# Self-Test: Binding a Helicobacter Thermonuclease Family Protein

The target is a thermonuclease family protein from Helicobacter, and its sequence here may be one domain of it.

Target sequence: MLLLGYFFGDKVTFFDEKLTGSVYKIYDGDTITLHRDNKDYKIRFFGIDAPELKQEFGKESREHLLELCPIGSEATVSIKDKDKYGRIVGIIECKGYNLNKEQVAQGYAWAYTDYSFLYFPNQFNSKTKKLGLWQ

Starting binder, the first template: MKLKISVVSQKFKDKDGDEVEIFVIPTSNGRFWIVVVHGDDTYEKSFPDGERDKEEMKKKALKFLREVVPNLGDVEIDLE

Predicted starting complex, target first:
Amino acid sequence: MLLLGYFFGDKVTFFDEKLTGSVYKIYDGDTITLHRDNKDYKIRFFGIDAPELKQEFGKESREHLLELCPIGSEATVSIKDKDKYGRIVGIIECKGYNLNKEQVAQGYAWAYTDYSFLYFPNQFNSKTKKLGLWQ
Amino acid sequence: MKLKISVVSQKFKDKDGDEVEIFVIPTSNGRFWIVVVHGDDTYEKSFPDGERDKEEMKKKALKFLREVVPNLGDVEIDLE
Repeated sequence: MLLLGYFFGDKVTFFDEKLTGSVYKIYDGDTITLHRDNKDYKIRFFGIDAPELKQEFGKESREHLLELCPIGSEATVSIKDKDKYGRIVGIIECKGYNLNKEQVAQGYAWAYTDYSFLYFPNQFNSKTKKLGLWQ
Repeated sequence: MKLKISVVSQKFKDKDGDEVEIFVIPTSNGRFWIVVVHGDDTYEKSFPDGERDKEEMKKKALKFLREVVPNLGDVEIDLE
């Protein structure tokens, strides 16, 4: 089940290290905003690096997220860290997809291996198949 | 001059017939990573500098593989 936490009205992730909300904005292929209880949470995708919007494949990377998880969809973030500005870094599940994994597996993001090789297998396959970024 | 070892990717079946894939990933700083994919699960572990020879890498990879896939049969890892 997606939601195991207990809600007290002031902190969503207090007891389960997860955040569930609706997708409010998709900035690019590795950054979104979730809306919950009149608050907006900016989420950076853990373990991947998508091209910037103005770079080659940047728009395609963003569009792939929109296809899997349209604006208004419910998404759940498994929180892995916060960056130095307090923004959430995590793994996003939406409509049955692990969005981080799908971005790399379909060639719309690089595996970001500075801290984790979690998505290296997905990049290995997308590179071998010459998908997206690897064509 | 150190021996270069390429990324190794191998596939196995566990005793239930489910696919298991292992990656042995040497990095430029002398470290290496073991990544295991078992169904929808992915497990990873890194090893520090100085554990870079082929026999030690194979031993560490097998140990980790057996830890995360307990129903794995007899397998061999080939770093060639």

Every structure and every change in binding discussed here is computed by a model; none has been measured.

## Trial 1: Ser9 to Asp, Phe23 to His, Val35 to Thr

Q: On the binder, Phe23 (strand 2) packs against the target's Phe120, Pro121 and Phe124. Val35 (strand 3) rests on the target's Pro121, and Ser9 (strand 1) only grazes Phe124. True or false: the variant with all three substitutions is predicted to outperform the template in binding the target.

A: False; it is predicted to underperform by a wide margin, and the template stays. The model cannot place this variant reliably, so no new contacts can be read. A likely reason is that all three substitutions add polarity or charge beside a greasy patch of the target. Which one matters most is not separable.

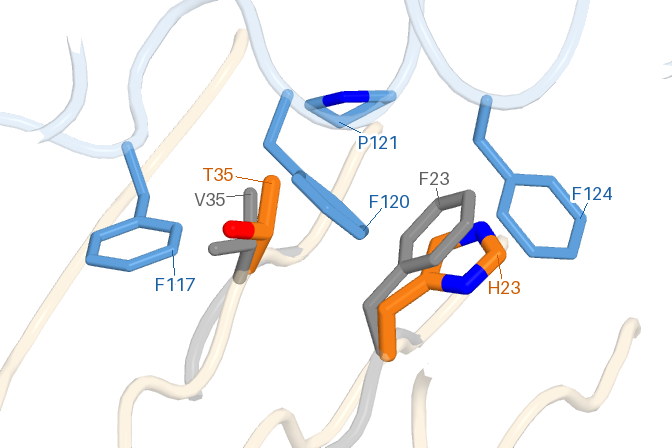
Phe23 to His and Val35 to Thr near the target's Phe117, Phe120, Pro121 and Phe124, laid onto the template's pose, with old side chains gray, new ones orange and target residues blue. These views use one predicted model apiece and draw its polar contacts as dashes; some don't hold up in repeat predictions, and the text doesn't count them.

## Trial 2: Val7 to Arg, Trp33 to Val, Val35 to Phe

Q: The template's Val7, in a loop, packs on the target's Phe120. Trp33 (strand 3) covers the target's Ser116 and Phe117, and its strand neighbor Val35 sits on Pro121. Where is the variant with these substitutions predicted to land relative to the template?

A: Far below it, so the template is unchanged. Again the model settles on no dependable pose. Arg7 would bring charge to a hydrophobic contact, and Val33 offers much less surface than Trp, which may explain the drop. The share owed to Phe35 is unknown.

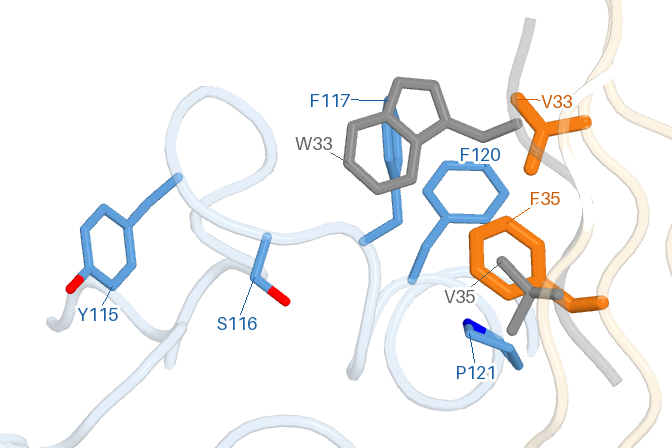
Val35 to Phe and Trp33 to Val near the target's Tyr115, Ser116, Phe117, Phe120 and Pro121.

## Trial 3: Val7 to Phe, Asp40 to Glu

Q: Val7 still packs on the target's Phe120, while Asp40, in another binder loop, only brushes the target's Lys101. Is this pair of substitutions predicted to be harmful or helpful to the complex with the target?

A: Helpful; predicted binding improves, and this variant becomes the template. Phe7 reaches both Phe120 and Phe124 of the target. Glu40 forms a salt bridge with Lys101, and its backbone hydrogen-bonds to the same residue. The pose also shifts, bringing the binder's Ile5 onto the target's Thr113, Phe117 and Phe120. Larger aromatic surface and a longer acidic side chain plausibly both help, but the trial does not separate them.

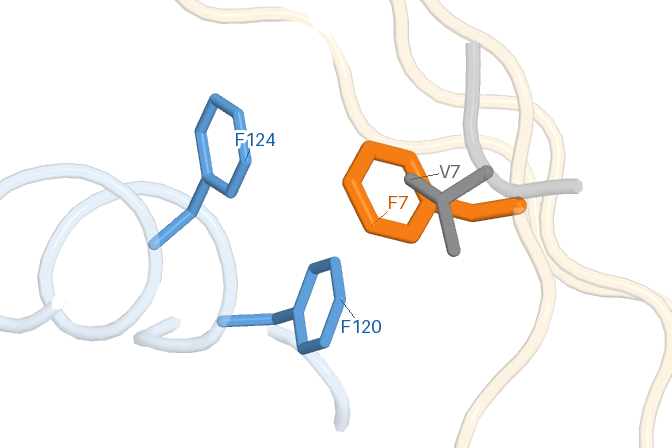
Val7 to Phe near the target's Phe120 and Phe124.

## Trial 4: Ser9 to Leu, Asp18 to Asn, Asn29 to Arg

Q: In the template, none of these three residues holds a steady contact with the target. Ser9 is in strand 1, Asp18 in strand 2 and Asn29 in a loop. Explain what the three substitutions are predicted to do to the binding of the binder.

A: They enhance predicted binding, and the variant becomes the template. Leu9 now packs on the target's Phe124, and Arg29 forms a salt bridge with the target's Asp114. Asn18 still touches nothing steadily. The likely reason is that a greasy side chain meets a greasy one while opposite charges pair, though the credit cannot be divided.

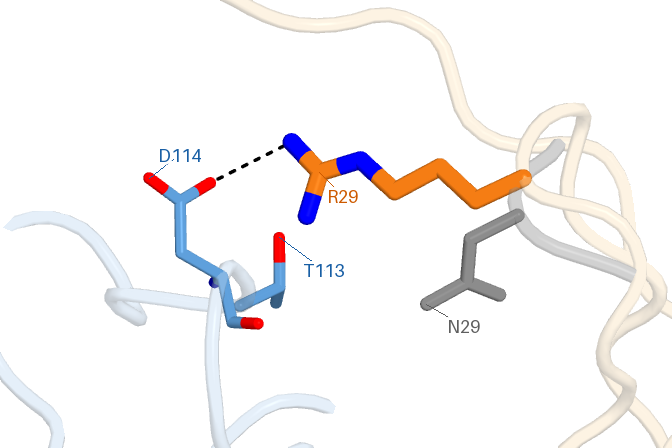
Asn29 to Arg near the target's Thr113 and Asp114.

## Trial 5: Thr27 to Ser, Glu40 to Asn, Glu44 to Tyr

Q: Thr27, in a binder loop, packs on the target's Phe117. Glu40 holds Lys101 through its salt bridge and backbone hydrogen bond. Glu44 (strand 4) packs on the target's Ser116 and Leu118, and its side chain hydrogen-bonds to Ser116 and to the backbone of Phe117 and Leu118. True or false: the variant is predicted to outperform the template in binding the target.

A: False; it is predicted to underperform by a large margin, and the template stands. The resulting pose is too uncertain to interpret. Two acidic side chains are gone, one of them the partner of Lys101, which probably costs binding. Thr27 to Ser cannot be judged separately.

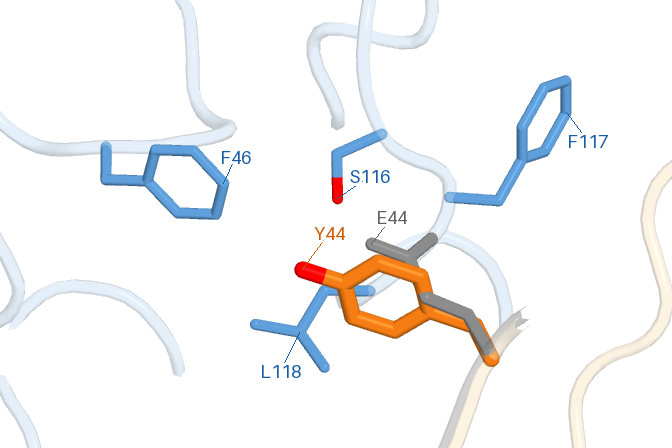
Glu44 to Tyr near the target's Phe46, Ser116, Phe117 and Leu118, laid onto the template's pose.

## Trial 6: Ile5 to Phe, Phe23 to Met, Ile25 to Gln

Q: The template's Ile5 (loop) packs on the target's Thr113, Phe117 and Phe120. Phe23 covers Phe120, Pro121 and Phe124, and Ile25, also in strand 2, packs on Phe117 and Phe120. Where is the variant predicted to land relative to the template?

A: Far below it; the template is kept. No trustworthy placement emerges. Gln25 puts a polar group where the target presents aromatic rings, and Met23 gives up an aromatic ring, so either could contribute. The effect of Phe5 is hidden by the others.

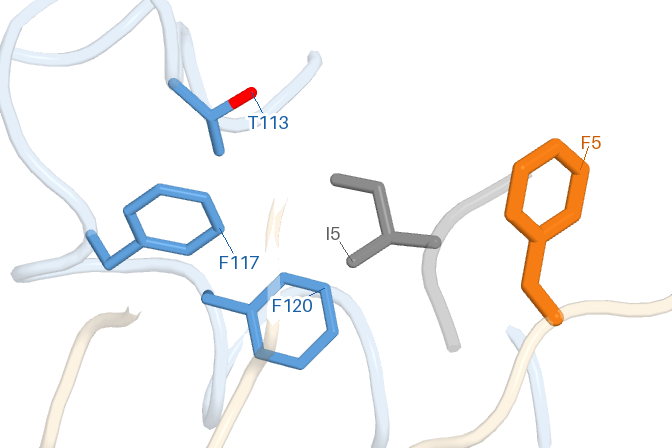
Ile5 to Phe near the target's Thr113, Phe117 and Phe120, laid onto the template's pose.

## Trial 7: Met1 to Gly, Phe23 to Tyr, Glu44 to Gly

Q: Met1, in a loop, barely meets the target's Trp110. Phe23 packs on the target's Phe120, Pro121 and Phe124, and Glu44 makes its hydrogen bonds and packing along Ser116 to Leu118. Is this set of substitutions predicted to be harmful or helpful to the complex with the target?

A: Harmful, and strongly so by prediction; the template does not change. The model loses a clear pose. Gly44 has no side chain to replace Glu44's contacts, a likely part of the cost. Tyr23 adds a polar hydroxyl to a greasy contact, but its own effect is not isolated.

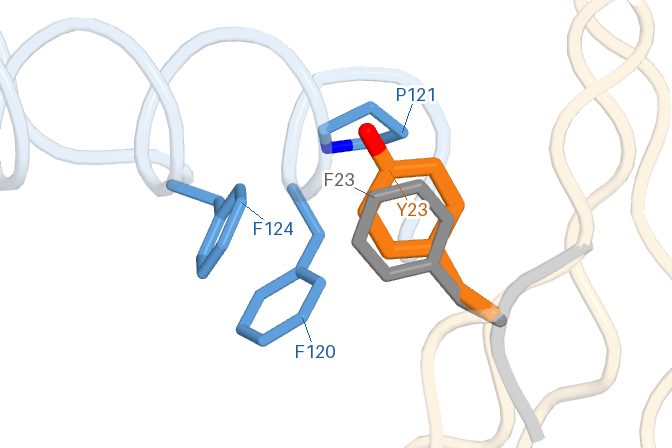
Phe23 to Tyr near the target's Phe120, Pro121 and Phe124, laid onto the template's pose.

## Trial 8: Arg29 to Lys, Glu44 to Lys

Q: Arg29 forms the salt bridge with the target's Asp114, and Glu44 bonds to and packs along the target's Ser116 to Leu118. Explain what this pair is predicted to do to the binding of the binder.

A: It greatly impairs predicted binding, so the template remains. The variant has no well-defined pose. Lys29 keeps the positive charge, whereas Lys44 reverses a negative one, so position 44 is the likelier culprit. That is an inference, since the two were changed together.

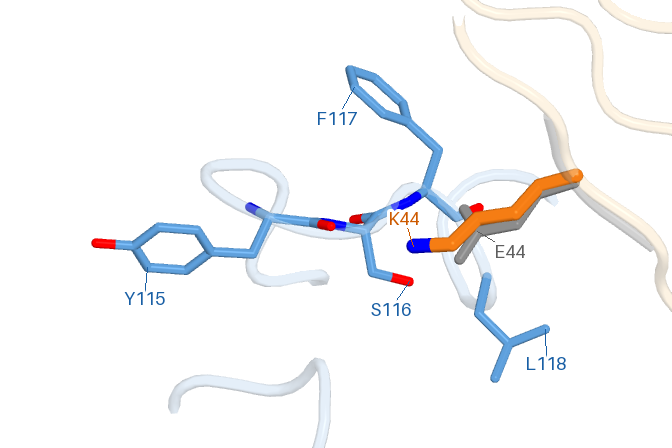
Glu44 to Lys near the target's Tyr115, Ser116, Phe117 and Leu118, laid onto the template's pose.

## Trial 9: Ile5 to Gln, Leu9 to Ser, Glu40 to Asp

Q: Ile5 packs on the target's Thr113, Phe117 and Phe120, Leu9 packs on Phe124, and Glu40 grips Lys101. True or false: the variant is predicted to outperform the template in binding the target.

A: False; it is predicted to underperform, and the template stays. The pose shifts, and neither Gln5 nor Ser9 keeps a steady target contact. Asp40 retains the backbone hydrogen bond to Lys101 but loses the salt bridge, perhaps because its side chain is shorter. The three losses come together and cannot be ranked.

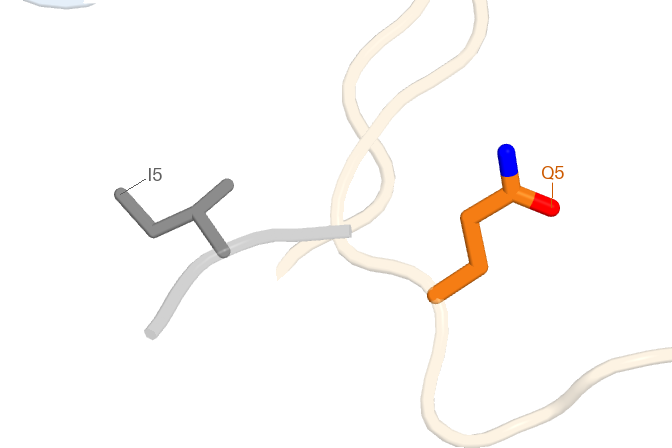
Ile5 to Gln, with the old binder laid onto the new pose and no target residue close enough to be drawn.

## Trial 10: Ile25 to Asp, Trp33 to Leu, Glu40 to Asp

Q: Ile25 packs on the target's Phe117 and Phe120. Trp33 now covers the target's Tyr115 as well as Ser116 and Phe117, and Glu40 pairs with Lys101. Where is the variant predicted to land relative to the template?

A: Far below it; the template carries on. Its pose is unresolved. Asp25 would set a charge against aromatic residues, and Leu33 is smaller than Trp and lacks its rings. Both plausibly hurt, in unknown proportion.

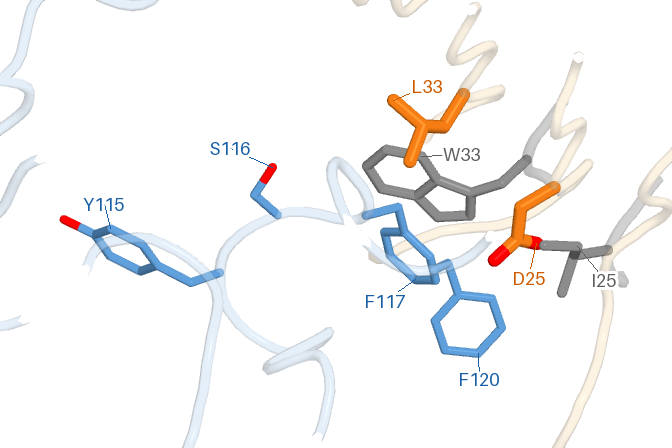
Trp33 to Leu and Ile25 to Asp near the target's Tyr115, Ser116, Phe117 and Phe120.

## Trial 11: Phe7 to Tyr, Glu44 to Ile

Q: Phe7 packs on the target's Phe120 and Phe124, while Glu44 holds the Ser116 to Leu118 stretch. Is this pair predicted to be harmful or helpful to the complex with the target?

A: Harmful, by a large predicted margin, and the template is retained. The model offers no firm pose. Ile44 cannot form the side-chain hydrogen bonds that Glu44 makes, which is a probable reason. Tyr7 may or may not add to the damage.

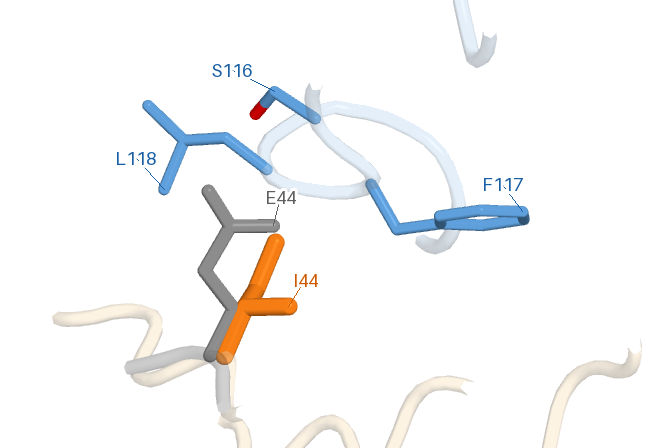
Glu44 to Ile near the target's Ser116, Phe117 and Leu118, laid onto the template's pose.

## Trial 12: Thr27 to Val, Val37 to Phe

Q: Thr27 packs on the target's Phe117, and Val37 (strand 3) packs on the target's Pro121. Explain what the two substitutions are predicted to do to the binding of the binder.

A: They impair predicted binding severely, and the template is unchanged. Yet Val27 still packs on Phe117 and Phe37 on Pro121, and the binder's Thr42 even gains contact with Pro121. The pose shifts, but the listed contacts do not explain so large a drop.

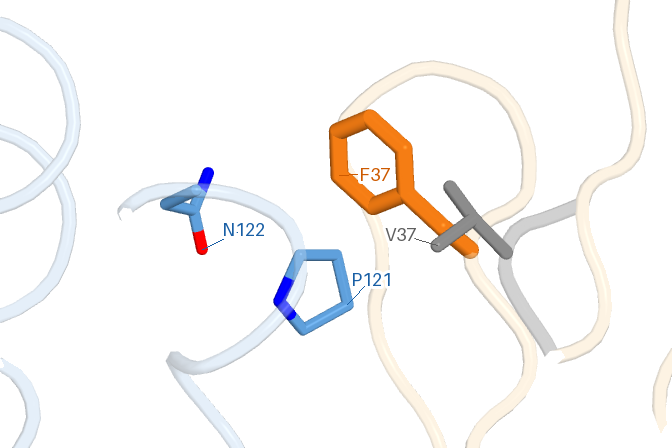
Val37 to Phe near the target's Pro121 and Asn122.

## Trial 13: Met1 to Gln, Phe7 to Tyr, Phe23 to His

Q: Met1 grazes the target's Trp110, Phe7 packs on Phe120 and Phe124, and Phe23 packs on Phe120, Pro121 and Phe124. True or false: the variant is predicted to outperform the template in binding the target.

A: False; it is predicted to underperform by far, so the template holds. Tyr7 keeps both of its contacts, but His23 keeps only Pro121, and Gln1 touches nothing steadily. In the shifted pose Ile5 loses Phe117, while Arg29's side chain gains a hydrogen bond to the backbone of the target's Thr113. The more polar His23 is a plausible weak point, though not a proven one.

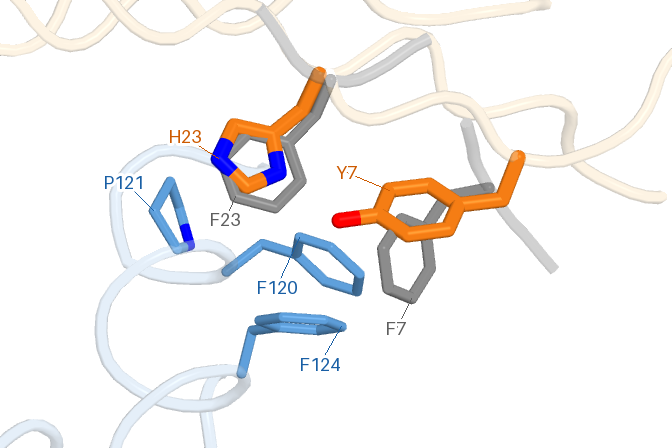
Phe23 to His and Phe7 to Tyr near the target's Phe120, Pro121 and Phe124.

## Trial 14: Met1 to Lys, Phe23 to Tyr, Glu44 to Ser

Q: Met1 makes slight contact with the target's Trp110. Phe23 covers Phe120, Pro121 and Phe124, and Glu44 bonds along Ser116 to Leu118. Where is the variant predicted to land relative to the template?

A: Far below it, leaving the template in place. No reliable pose is available. Ser44 is shorter than Glu and uncharged, so it probably cannot replace Glu44's contacts. The other two substitutions blur the picture.

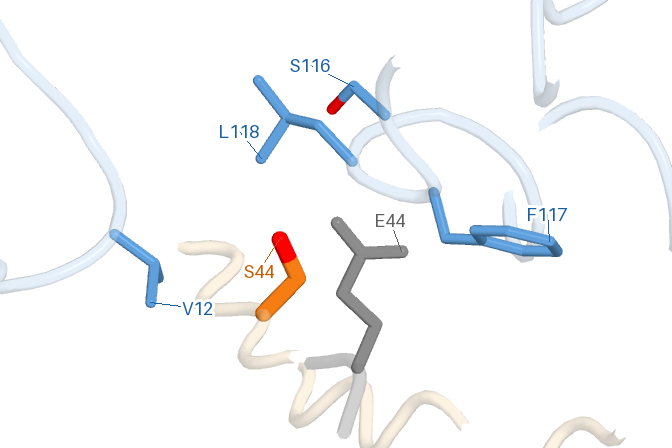
Glu44 to Ser near the target's Val12, Ser116, Phe117 and Leu118.

## Trial 15: Leu3 to Ala, Ile5 to Val

Q: Leu3, in a loop, has no steady target contact, while Ile5 packs on the target's Thr113, Phe117 and Phe120. Is this pair predicted to be harmful or helpful to the complex with the target?

A: Neither; it is predicted to be roughly neutral, and the template stays. Ala3 still touches nothing steadily, and Val5 keeps only Phe120. Val is a little smaller than Ile but just as greasy, which may be why the change is tolerated.

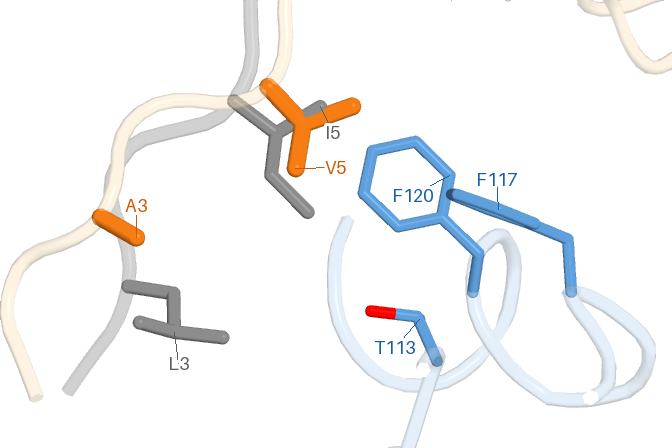
Ile5 to Val and Leu3 to Ala near the target's Thr113, Phe117 and Phe120.

## Trial 16: Leu3 to Gln, Arg52 to Leu, Lys59 to Glu

Q: Leu3 and Arg52 are in loops and Lys59 is in helix 1; none has a steady contact with the target. Explain what these substitutions are predicted to do to the binding of the binder.

A: They enhance predicted binding, and the variant becomes the template. All three new residues remain without steady target contacts. Elsewhere, the binder's Ser28 gains packing on the target's Phe117, while Ile25 loses Phe120 and Thr27 loses Phe117. These contacts do not account for the gain.

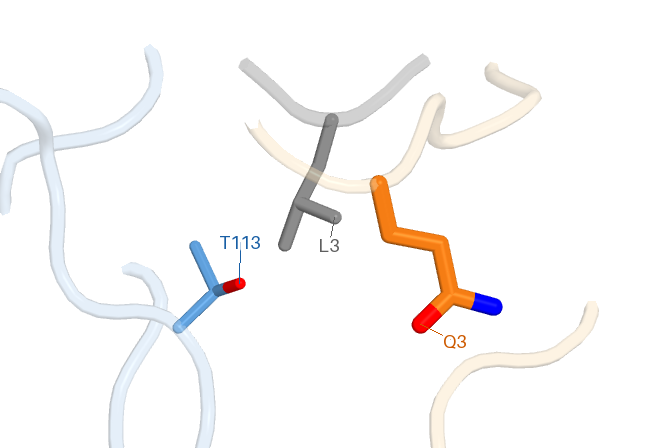
Leu3 to Gln near the target's Thr113.

## Trial 17: Ile5 to Val, Ser28 to Lys, Arg29 to Ala

Q: Ile5 packs on the target's Thr113, Phe117 and Phe120. The loop neighbors Ser28 and Arg29 meet the target's Phe117 and Asp114, the latter through packing and a salt bridge. True or false: the variant is predicted to outperform the template in binding the target.

A: False; it is predicted to underperform, and the template is kept. Val5 retains only Phe120, and Lys28 and Ala29 hold no steady contact. Met1 gains Trp110, Ile25 Phe120 and Thr27 Phe117, without rescuing the result. Ala29 cannot pair with Asp114, a likely cost, but Lys28 may share the blame.

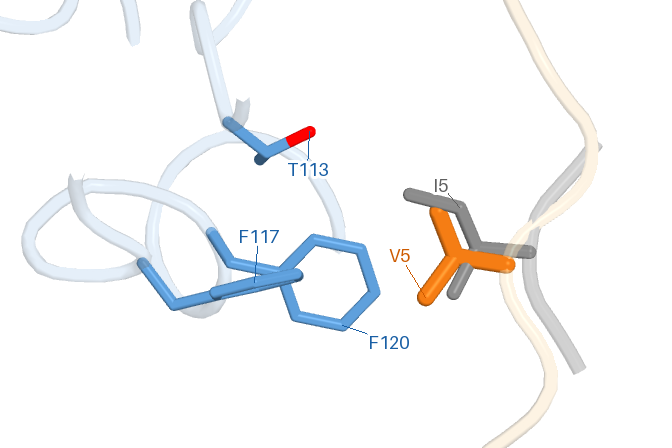
Ile5 to Val near the target's Thr113, Phe117 and Phe120.

## The Final Design

The best design is the one from Trial 16, predicted to bind far better than the starting binder.

Final binder sequence: MKQKISFVLQKFKDKDGNEVEIFVIPTSRGRFWIVVVHGEDTYEKSFPDGELDKEEMKEKALKFLREVVPNLGDVEIDLE

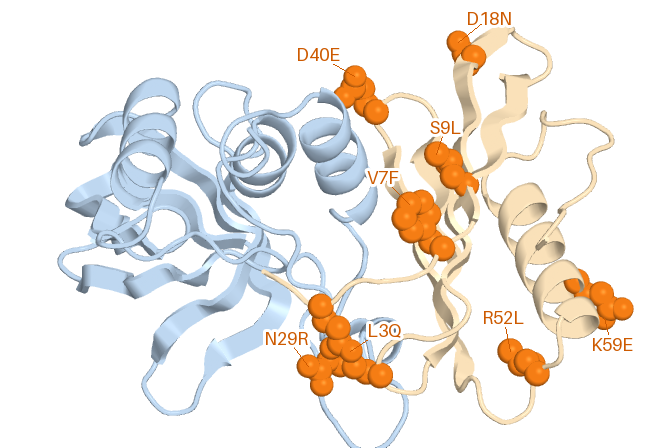
The whole final complex, with the target pale blue, the binder pale orange and the side chains that differ from the start shown as orange spheres.

## What This Target Wants from a Binder

The predictions favor a greasy, partly aromatic surface against the target's Phe117, Phe120, Pro121 and Phe124. Phe23 is central: His, Met and Tyr all appear only in variants that fall far behind, though always with other changes. Phe7 and Leu9 arrive in improved designs and extend this surface. Position 5 should stay greasy, with Ile and Val nearly interchangeable in Trial 15. Keep Ile25 free of polar or charged replacements, Trp33 large and aromatic, and Val35 and Val37 as they are, since no tested replacement helps.

Around that patch, the predictions favor matched charge and hydrogen bonding. Glu44 suits Ser116 to Leu118, and all five replacements tried there accompany large losses. Glu40 suits Lys101 better than a shorter acid seems to, and Arg29 suits Asp114. Lys2, never varied, pairs with the target's Asp49 and packs on Trp110 in the final model.

Avoid charge facing the phenylalanines, and avoid losing the acid at position 44. Hold these lessons with some doubt: most substitutions were tried in groups, and both Trial 12's loss and Trial 16's gain lack an explanation in the contacts.